# Side-chain swaps in a minibinder against Pseudomonas aeruginosa ribosomal protein bL12

The starting design is a three-helix, 78-residue minibinder modelled against the large ribosomal subunit protein bL12 of Pseudomonas aeruginosa.

Starting design: SDYEDEKAIKEINILFFPAIMAIEEKKRNGVPKEEIRKFADKTISKSIKIVDARKDDPDLLYRSADILMNIVKKLVAQ

Target: MALTNEDIINAVSEMSVMQVVELIKAMEEKFGVTAAAATVAAAGPAAAAAEEQTEFTIVLAEAGDKKVNVIKVVRELTGLGLKEAKAVVDGAPGVVKEGASKEEAEAAKKALEEAGAKVELK

Computed backbone of the complex, before any changes:
């Protein structure tokens, strides 16, 4: 029988923080992922570069009542780490992303509004 | 390292490791990808809620949460 959820919970609960950190490092290597850095993501949606000079600025006017969902969307849109994405949302009104294509900006606005935010495109 | 910071890091790991195993099992059992994505999104939202509820969050907590969320997203995308 495979490990139960209870078995996993008990094991992690007994680990020291150092043991948990080492486990997370092993998981990071196994899955080929990394923590998001405090950088502007160059590897956003794999949309082809537009030839036109159409650029939009996505402004978070209000975070709304579902801050957690807004943070999640901002993290996905920007490639920011959780800390930086939370700071953007906490600092509303403010800029989420600059230089977005029309398609990217409209998708971002829709996603943020579905999460409960008020969004402006400039 | 603060005891409350250690507790939060463990809480995130207790949330994510069973979720990772559940995603792998759902994939093996042929669960529709959209249902797996909803499960993953809910797990991610819970982790953000845990972090957002804290006033004094160390960088280790944020980094741990980011790694775990990225693993879950990669598993769903595969």
């Amino acid at each position: 029988m495979a490990l139960t959820n209870e078995d996993i919970i008990n094991a992690v609960s007994e680990m020291s923080v150092m043991q948990v950190v080492e486990l997370i490092k092993a998981m990071e290597e196994k899955f080929g992922v990394t923590a998001a850095a405090a950088t502007v993501a160059a590897a956003g949606p794999a949309a082809a570069a537009a030839e036109e000079q159409t650029e939009f600025t996505i402004v978070l006017a209000e975070a709304g009542d579902k801050k957690v969902n807004v943070i999640k969307v901002v993290r996905e849109l920007t490639g920011l780490g959780l800390k930086e994405a939370k700071a953007v949302v906490d600092g509303a009104p403010g800029v989420v992303k600059e230089g977005a294509s029309k398609e990217e900006a409209e998708a971002a606005k829709k996603a943020l509004e579905e999460a409960g935010a008020k969004v402006e495109l400039k | 390292s603060d005891y409350e910071d250690e507790k939060a890091i463990k809480e995130i790991n207790i949330l994510f490791f069973p979720a990772i195993m559940a995603i792998e099992e759902k994939k093996r059992n042929g669960v529709p990808k959209e249902e797996i994505r909803k499960f993953a999104d809910k797990t991610i939202s819970k982790s953000i809620k845990i972090v957002d509820a804290r006033k004094d969050d160390p960088d280790l907590l944020y980094r741990s949460a980011d790694i775990l969320m990225n693993i879950v997203k990669k598993l769903v995308a595969q």

Binder helix 1 lies on the target's N-terminal helices, against hydrophobic residues such as I8, I9, V12 and M27. Helix 2 meets the target's C-terminal region around V68, K72 and L82. Helix 3 spans both regions, with binder D66 and N70 engaging target R75. All structures here are computed, and each binding outcome is a prediction from a modelled interface, not a measurement. Each variant is built on the best design so far, the incumbent.

## F17->V/N70->D/V72->A

This variant's predicted affinity sinks far below that of the starting design, which remains the incumbent. Binder F17 originally rests on target I8, L23 and M27, binder N70 hydrogen-bonds to target R75 and the T34 backbone, and binder V72 makes no lasting contact. The variant cannot be placed reliably on the target, and no single swap can be blamed.

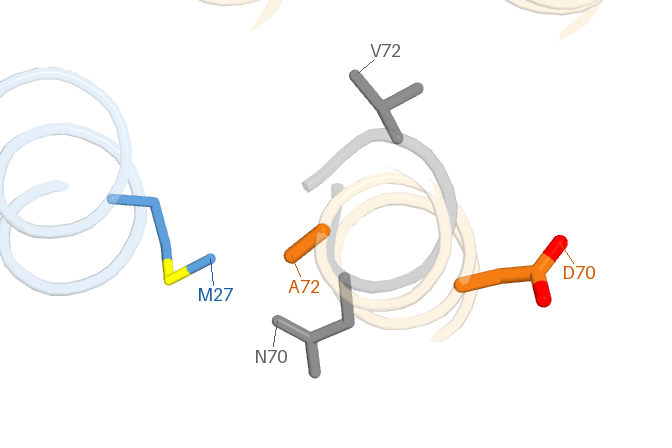
N70->D and V72->A near target M27, with the old binder overlaid on the new pose, old side chains gray, new ones orange and target residues blue. Here and below, any dashes link polar atoms that lie close in one sampled model; the text goes by what most predictions agree on, which may be fewer bonds.

## P18->M

With P18->M in place, the target is predicted to be engaged better than by the incumbent. Proline touches target N5 and I8, and methionine keeps both while reaching I9. The longer, flexible side chain probably covers this hydrophobic patch more fully, and removing proline may also steady helix 1. The swap is carried forward.

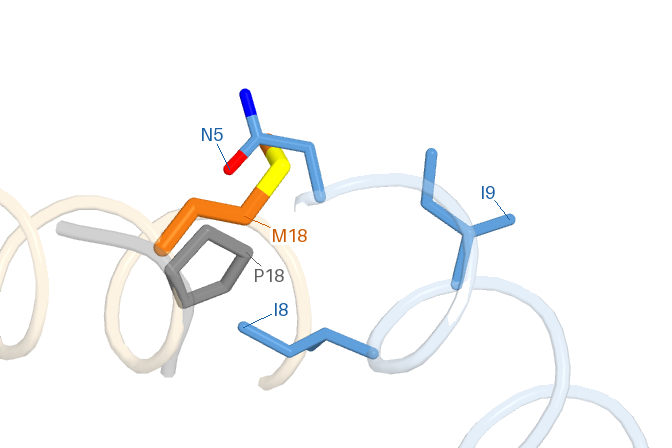
P18->M beside target N5, I8 and I9.

## L60->K/Y62->K/D66->Y

Relative to the incumbent, this variant is predicted to bind far worse, and it is dropped. Beforehand, binder L60 touches target V21, and binder Y62 lies on target L82 and K83. Binder D66 forms a salt bridge with target R75 and a hydrogen bond to the L82 backbone. No dependable binding mode emerges afterwards. Losing an acid while adding lysine near basic target residues is a plausible cause.

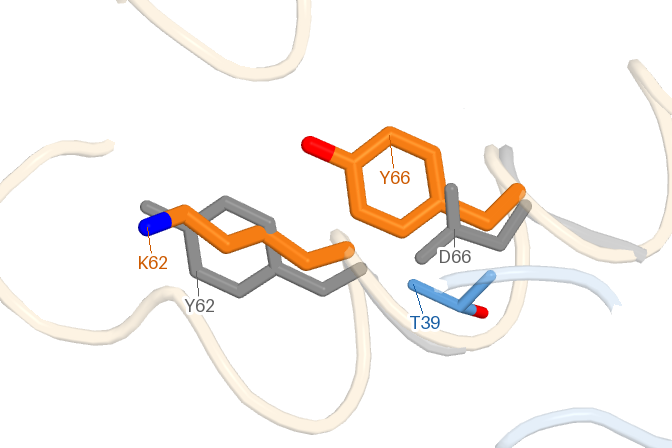
D66->Y and Y62->K with target T39, the old binder overlaid on the new pose.

## N13->L/I67->T

Next to the incumbent, this variant is expected to bind about equally well, and it is not kept. Binder N13 only grazes the target, whereas leucine settles against target V12, V20 and L23. Threonine at binder position 67 retains isoleucine's neighbours and adds a hydrogen bond to target E28. Losses elsewhere, including the contact of binder M18 with target I8, may offset these gains.

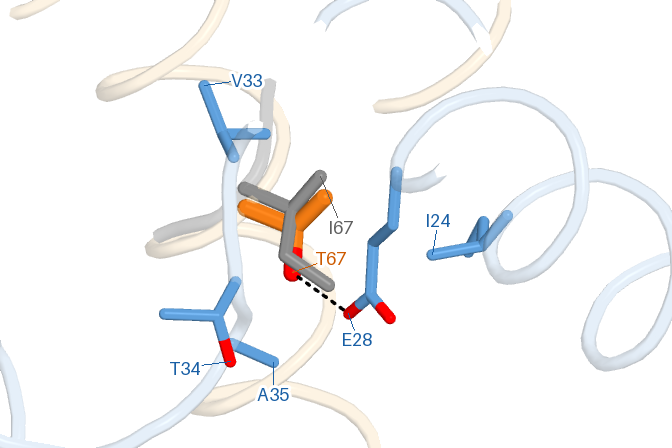
I67->T among target I24, E28, V33, T34 and A35.

## D2->P/M18->L

If these swaps were made, predicted binding would be essentially untouched, so the incumbent stays. Binder position 2 has no persistent target contact in either form. Leucine at position 18 reaches target N5, I8 and I9 just as methionine does, suggesting that either hydrophobic side chain can serve.

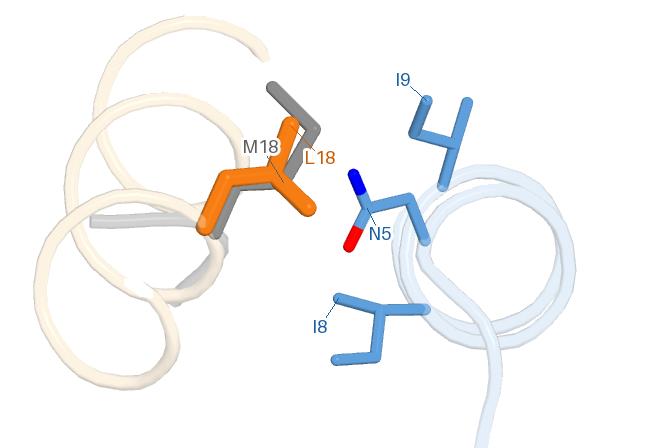
M18->L beside target N5, I8 and I9.

## F17->L/S45->T

This variant's predicted affinity rises slightly above the incumbent's, and both swaps are carried forward. Binder L17 keeps target I8 and M27 but gives up V12 and L23, while binder L68 gains contact with target M27. Threonine preserves serine's hydrogen bond to target K72. The smaller leucine may let the helices settle together, although neither swap is tested alone.

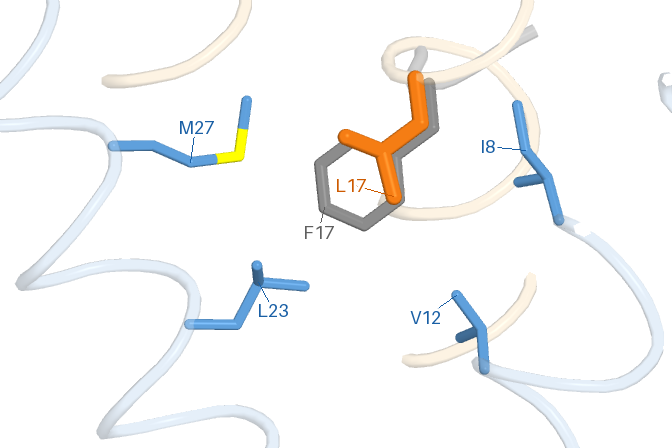
F17->L among target I8, V12, L23 and M27.

## N13->I/L17->V/M69->Y

With these swaps in place, modelled engagement of the target is slightly better, and the variant becomes the incumbent. Binder I13 sits against target V12, V20 and I24, a nonpolar surface that asparagine only brushes. Binder V17 loses target I8, binder Y69 loses target L82, and the hydrogen bond from binder N70 to target R75 disappears. The new packing at position 13 may outweigh these losses.

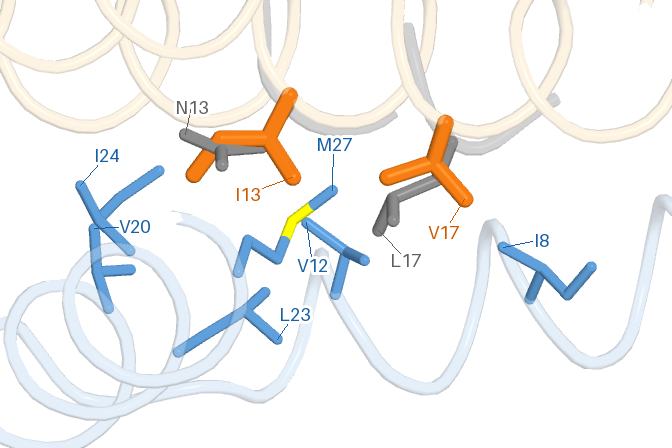
N13->I and L17->V with target I8, V12, V20, L23, I24 and M27.

## D66->S

Relative to the incumbent, D66->S is predicted to bind far worse, and aspartate is retained. Its carboxylate pairs with target R75 and accepts a hydrogen bond from the target L82 backbone. With serine, the binder has no reliable placement. This lone swap points to D66 as an anchor, presumably because a short, neutral side chain cannot replace those interactions.

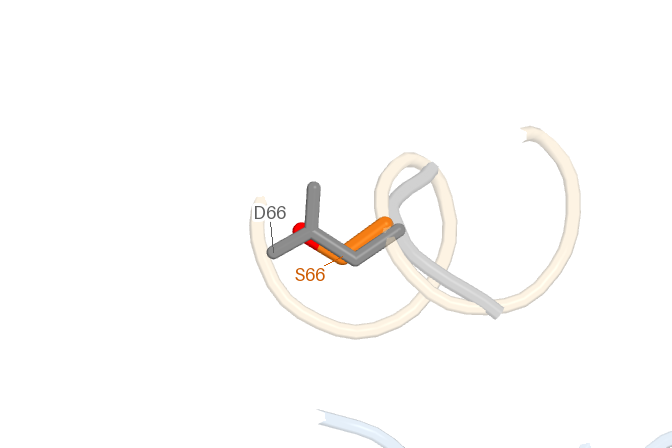
D66->S with the old binder overlaid on the new pose and no target residue near enough to draw.

## V17->L/M21->K/Y69->M

Next to the incumbent, this variant is predicted to bind better, and all three swaps are carried forward. Binder L17 regains target I8, and binder M69 regains target L82. Lysine at position 21 touches target T4 instead of I8. Nearby on helix 3, binder N70 again hydrogen-bonds to target R75, and binder K73 pairs with target E76. Restoring these contacts while keeping binder I13 plausibly explains the gain.

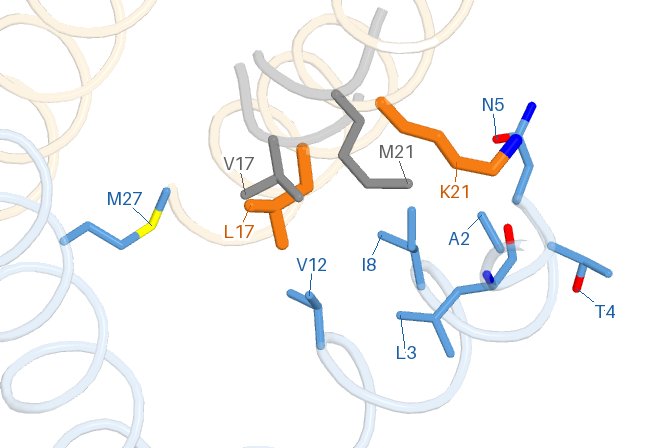
M21->K and V17->L with target residues including T4, I8 and M27.

## Y62->D/R63->W/D66->L

If these swaps were made, predicted binding would be severely compromised, so none is kept. Binder L66 touches target K72 and R75 but lacks aspartate's polar bonds. Binder D62 takes over the bonds to target R75 and the L82 backbone, while losing tyrosine's contact with target K83. Binder W63 trades a salt bridge with target E28 for packing against I24 and K25. Relocating the acid apparently does not compensate in this combination.

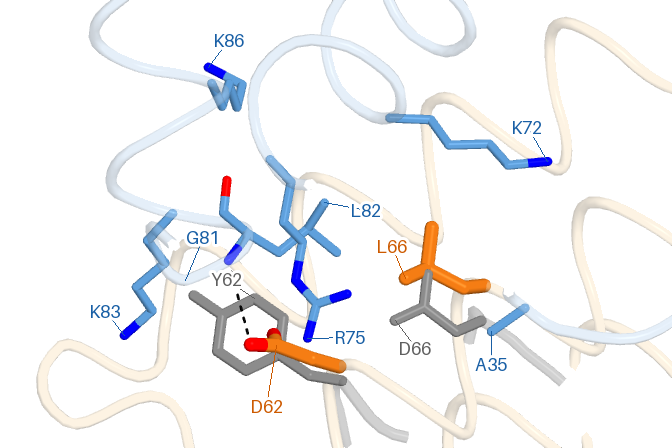
D66->L and Y62->D with target residues including K72, R75, L82 and K83.

## R63->E

The R63->E variant's predicted affinity falls below the incumbent's, and arginine stays. Binder R63 forms a salt bridge with target E28, whereas glutamate merely skims target A35. Reversing the charge removes that attraction and may introduce repulsion.

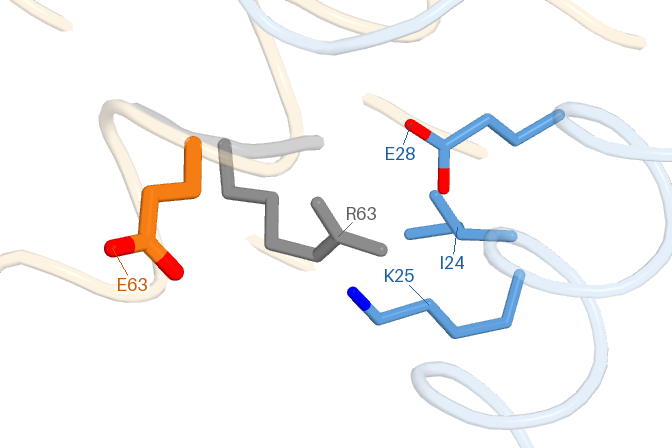
R63->E near target I24, K25 and E28.

## K21->M

With K21->M in place, the target is expected to be engaged about as well as by the incumbent, which keeps its lysine. Methionine contacts target I8 instead of T4, while binder M18 loses target I8, so the changes may cancel. This reversal suggests that lysine contributes little to the gain from V17->L/M21->K/Y69->M.

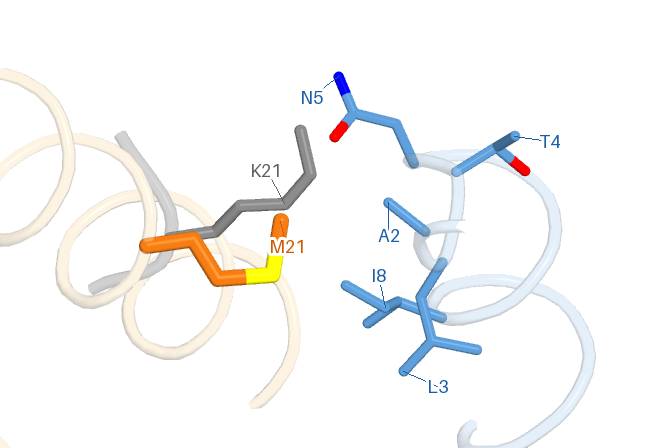
K21->M beside target A2, L3, T4, N5 and I8.

## M18->L/D56->S/I67->T

Relative to the incumbent, this variant is predicted to bind about the same, and it is set aside. Binder L18 again covers target N5, I8 and I9, and binder loop position 56 has no stable contact before or after. Binder T67 gains a hydrogen bond to target E28 but loses A35, possibly an even trade at this partly polar site.

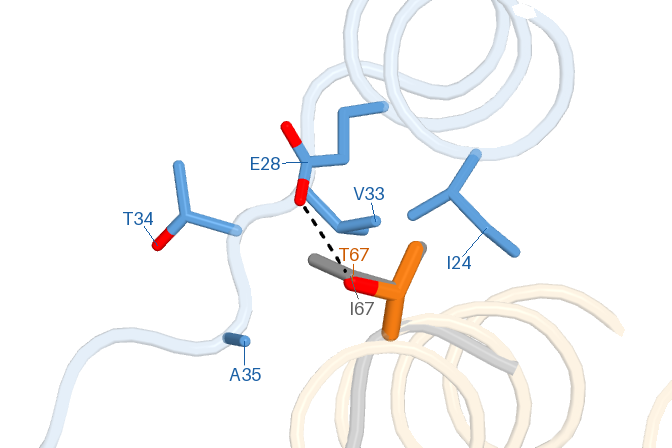
I67->T with target I24, E28, V33, T34 and A35.

## I13->L/S64->A

Next to the incumbent, this variant is modelled as binding equally well, and it is not adopted. Binder L13 keeps target V12 and V20 and exchanges I24 for L23. Alanine at position 64 only grazes target I24, which serine contacts, while binder I9 picks up target V20 and I24. This hydrophobic surface seems to tolerate modest repacking.

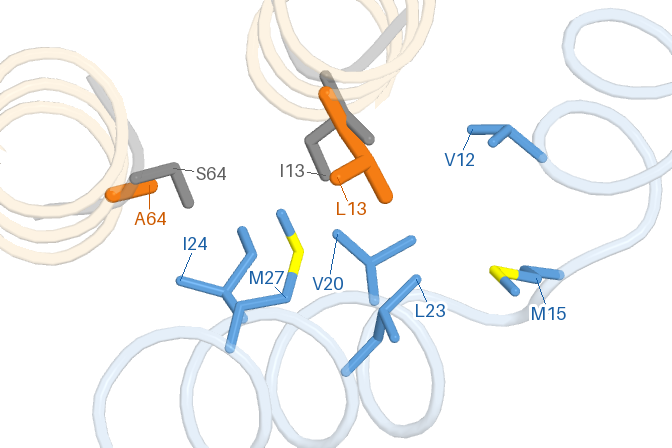
I13->L and S64->A with target residues including V12, V20, L23 and I24.

## I13->L/M18->N/I67->T

If these swaps were made, binding would be expected to weaken, so the incumbent stands. Binder L13 again shifts from target I24 to L23, and binder T67 loses target A35, this time without bonding to E28. Binder N18 keeps target N5 and I8 but misses I9. Because the other two swaps also occur in neutral variants, the shorter, polar asparagine is the likeliest cause, though it is not isolated.

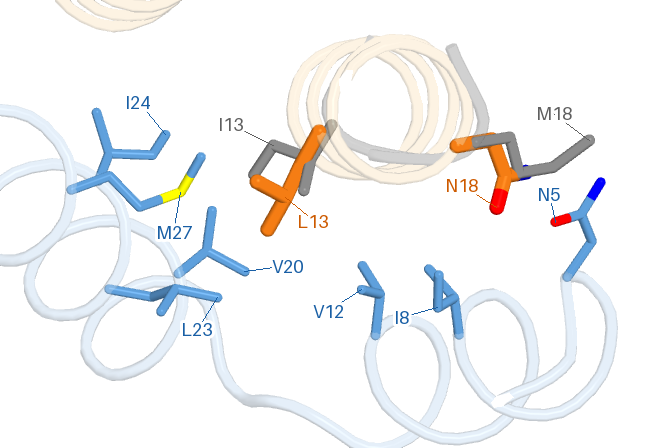
I13->L and M18->N with target residues including N5, I8, V12, V20 and L23.

## D2->P/K21->M/T45->S

This variant's computed affinity drops below the incumbent's, and it is discarded. Binder position 2 still lacks a lasting contact, and binder M21 again takes over target I8 from binder M18. Serine keeps threonine's hydrogen bond to target K72, while binder K49 loses target V68. The earlier tolerance of D2->P and K21->M casts suspicion on T45->S, but the contacts do not clearly explain the decline.

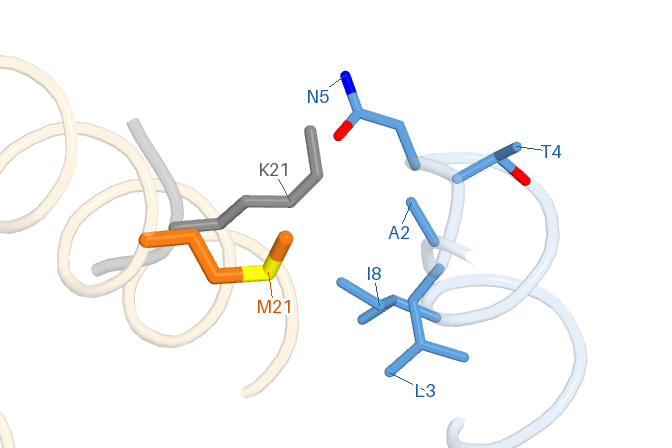
K21->M near target A2, L3, T4, N5 and I8.

## The final design and what the target asks of a binder

The best design overall is the incumbent established by V17->L/M21->K/Y69->M. It differs from the start by N13->I/F17->L/P18->M/M21->K/S45->T, has a confidently modelled interface, and is predicted to bind far better than the starting design.

Final design: SDYEDEKAIKEIIILFLMAIKAIEEKKRNGVPKEEIRKFADKTITKSIKIVDARKDDPDLLYRSADILMNIVKKLVAQ

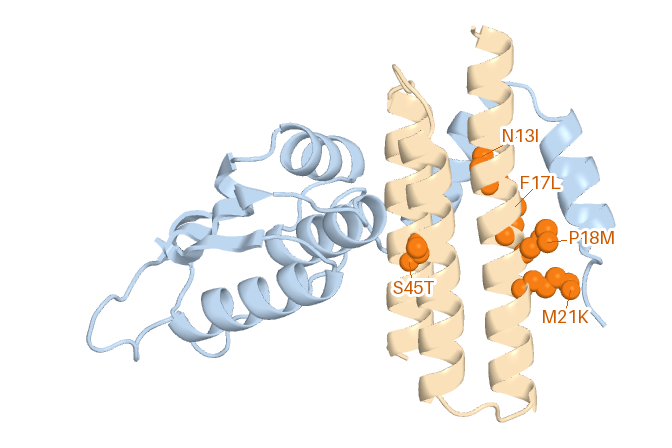
The whole final complex, with the target pale blue, the binder pale orange and side chains that differ from the start as orange spheres.

Against the target's N-terminal helices, the predictions favor a hydrophobic face on binder helix 1. Position 18 suits methionine or leucine, both of which reach target I9. Position 13 suits isoleucine or leucine over target V12 and V20. Leucine at 17 bridges target I8 and M27, although its support comes only from combined swaps. Position 21 accepts lysine or methionine.

On helix 3, the predictions favor complementary charges: above all, aspartate at binder position 66 facing target R75 and the L82 backbone, and also arginine at 63 facing target E28. More tentatively, they favor binder M69 and N70 beside target R75, and binder T45 on helix 2 beside target K72. They argue against replacing binder D66, placing an acid at position 63, or leaving position 18 with proline or a short polar side chain.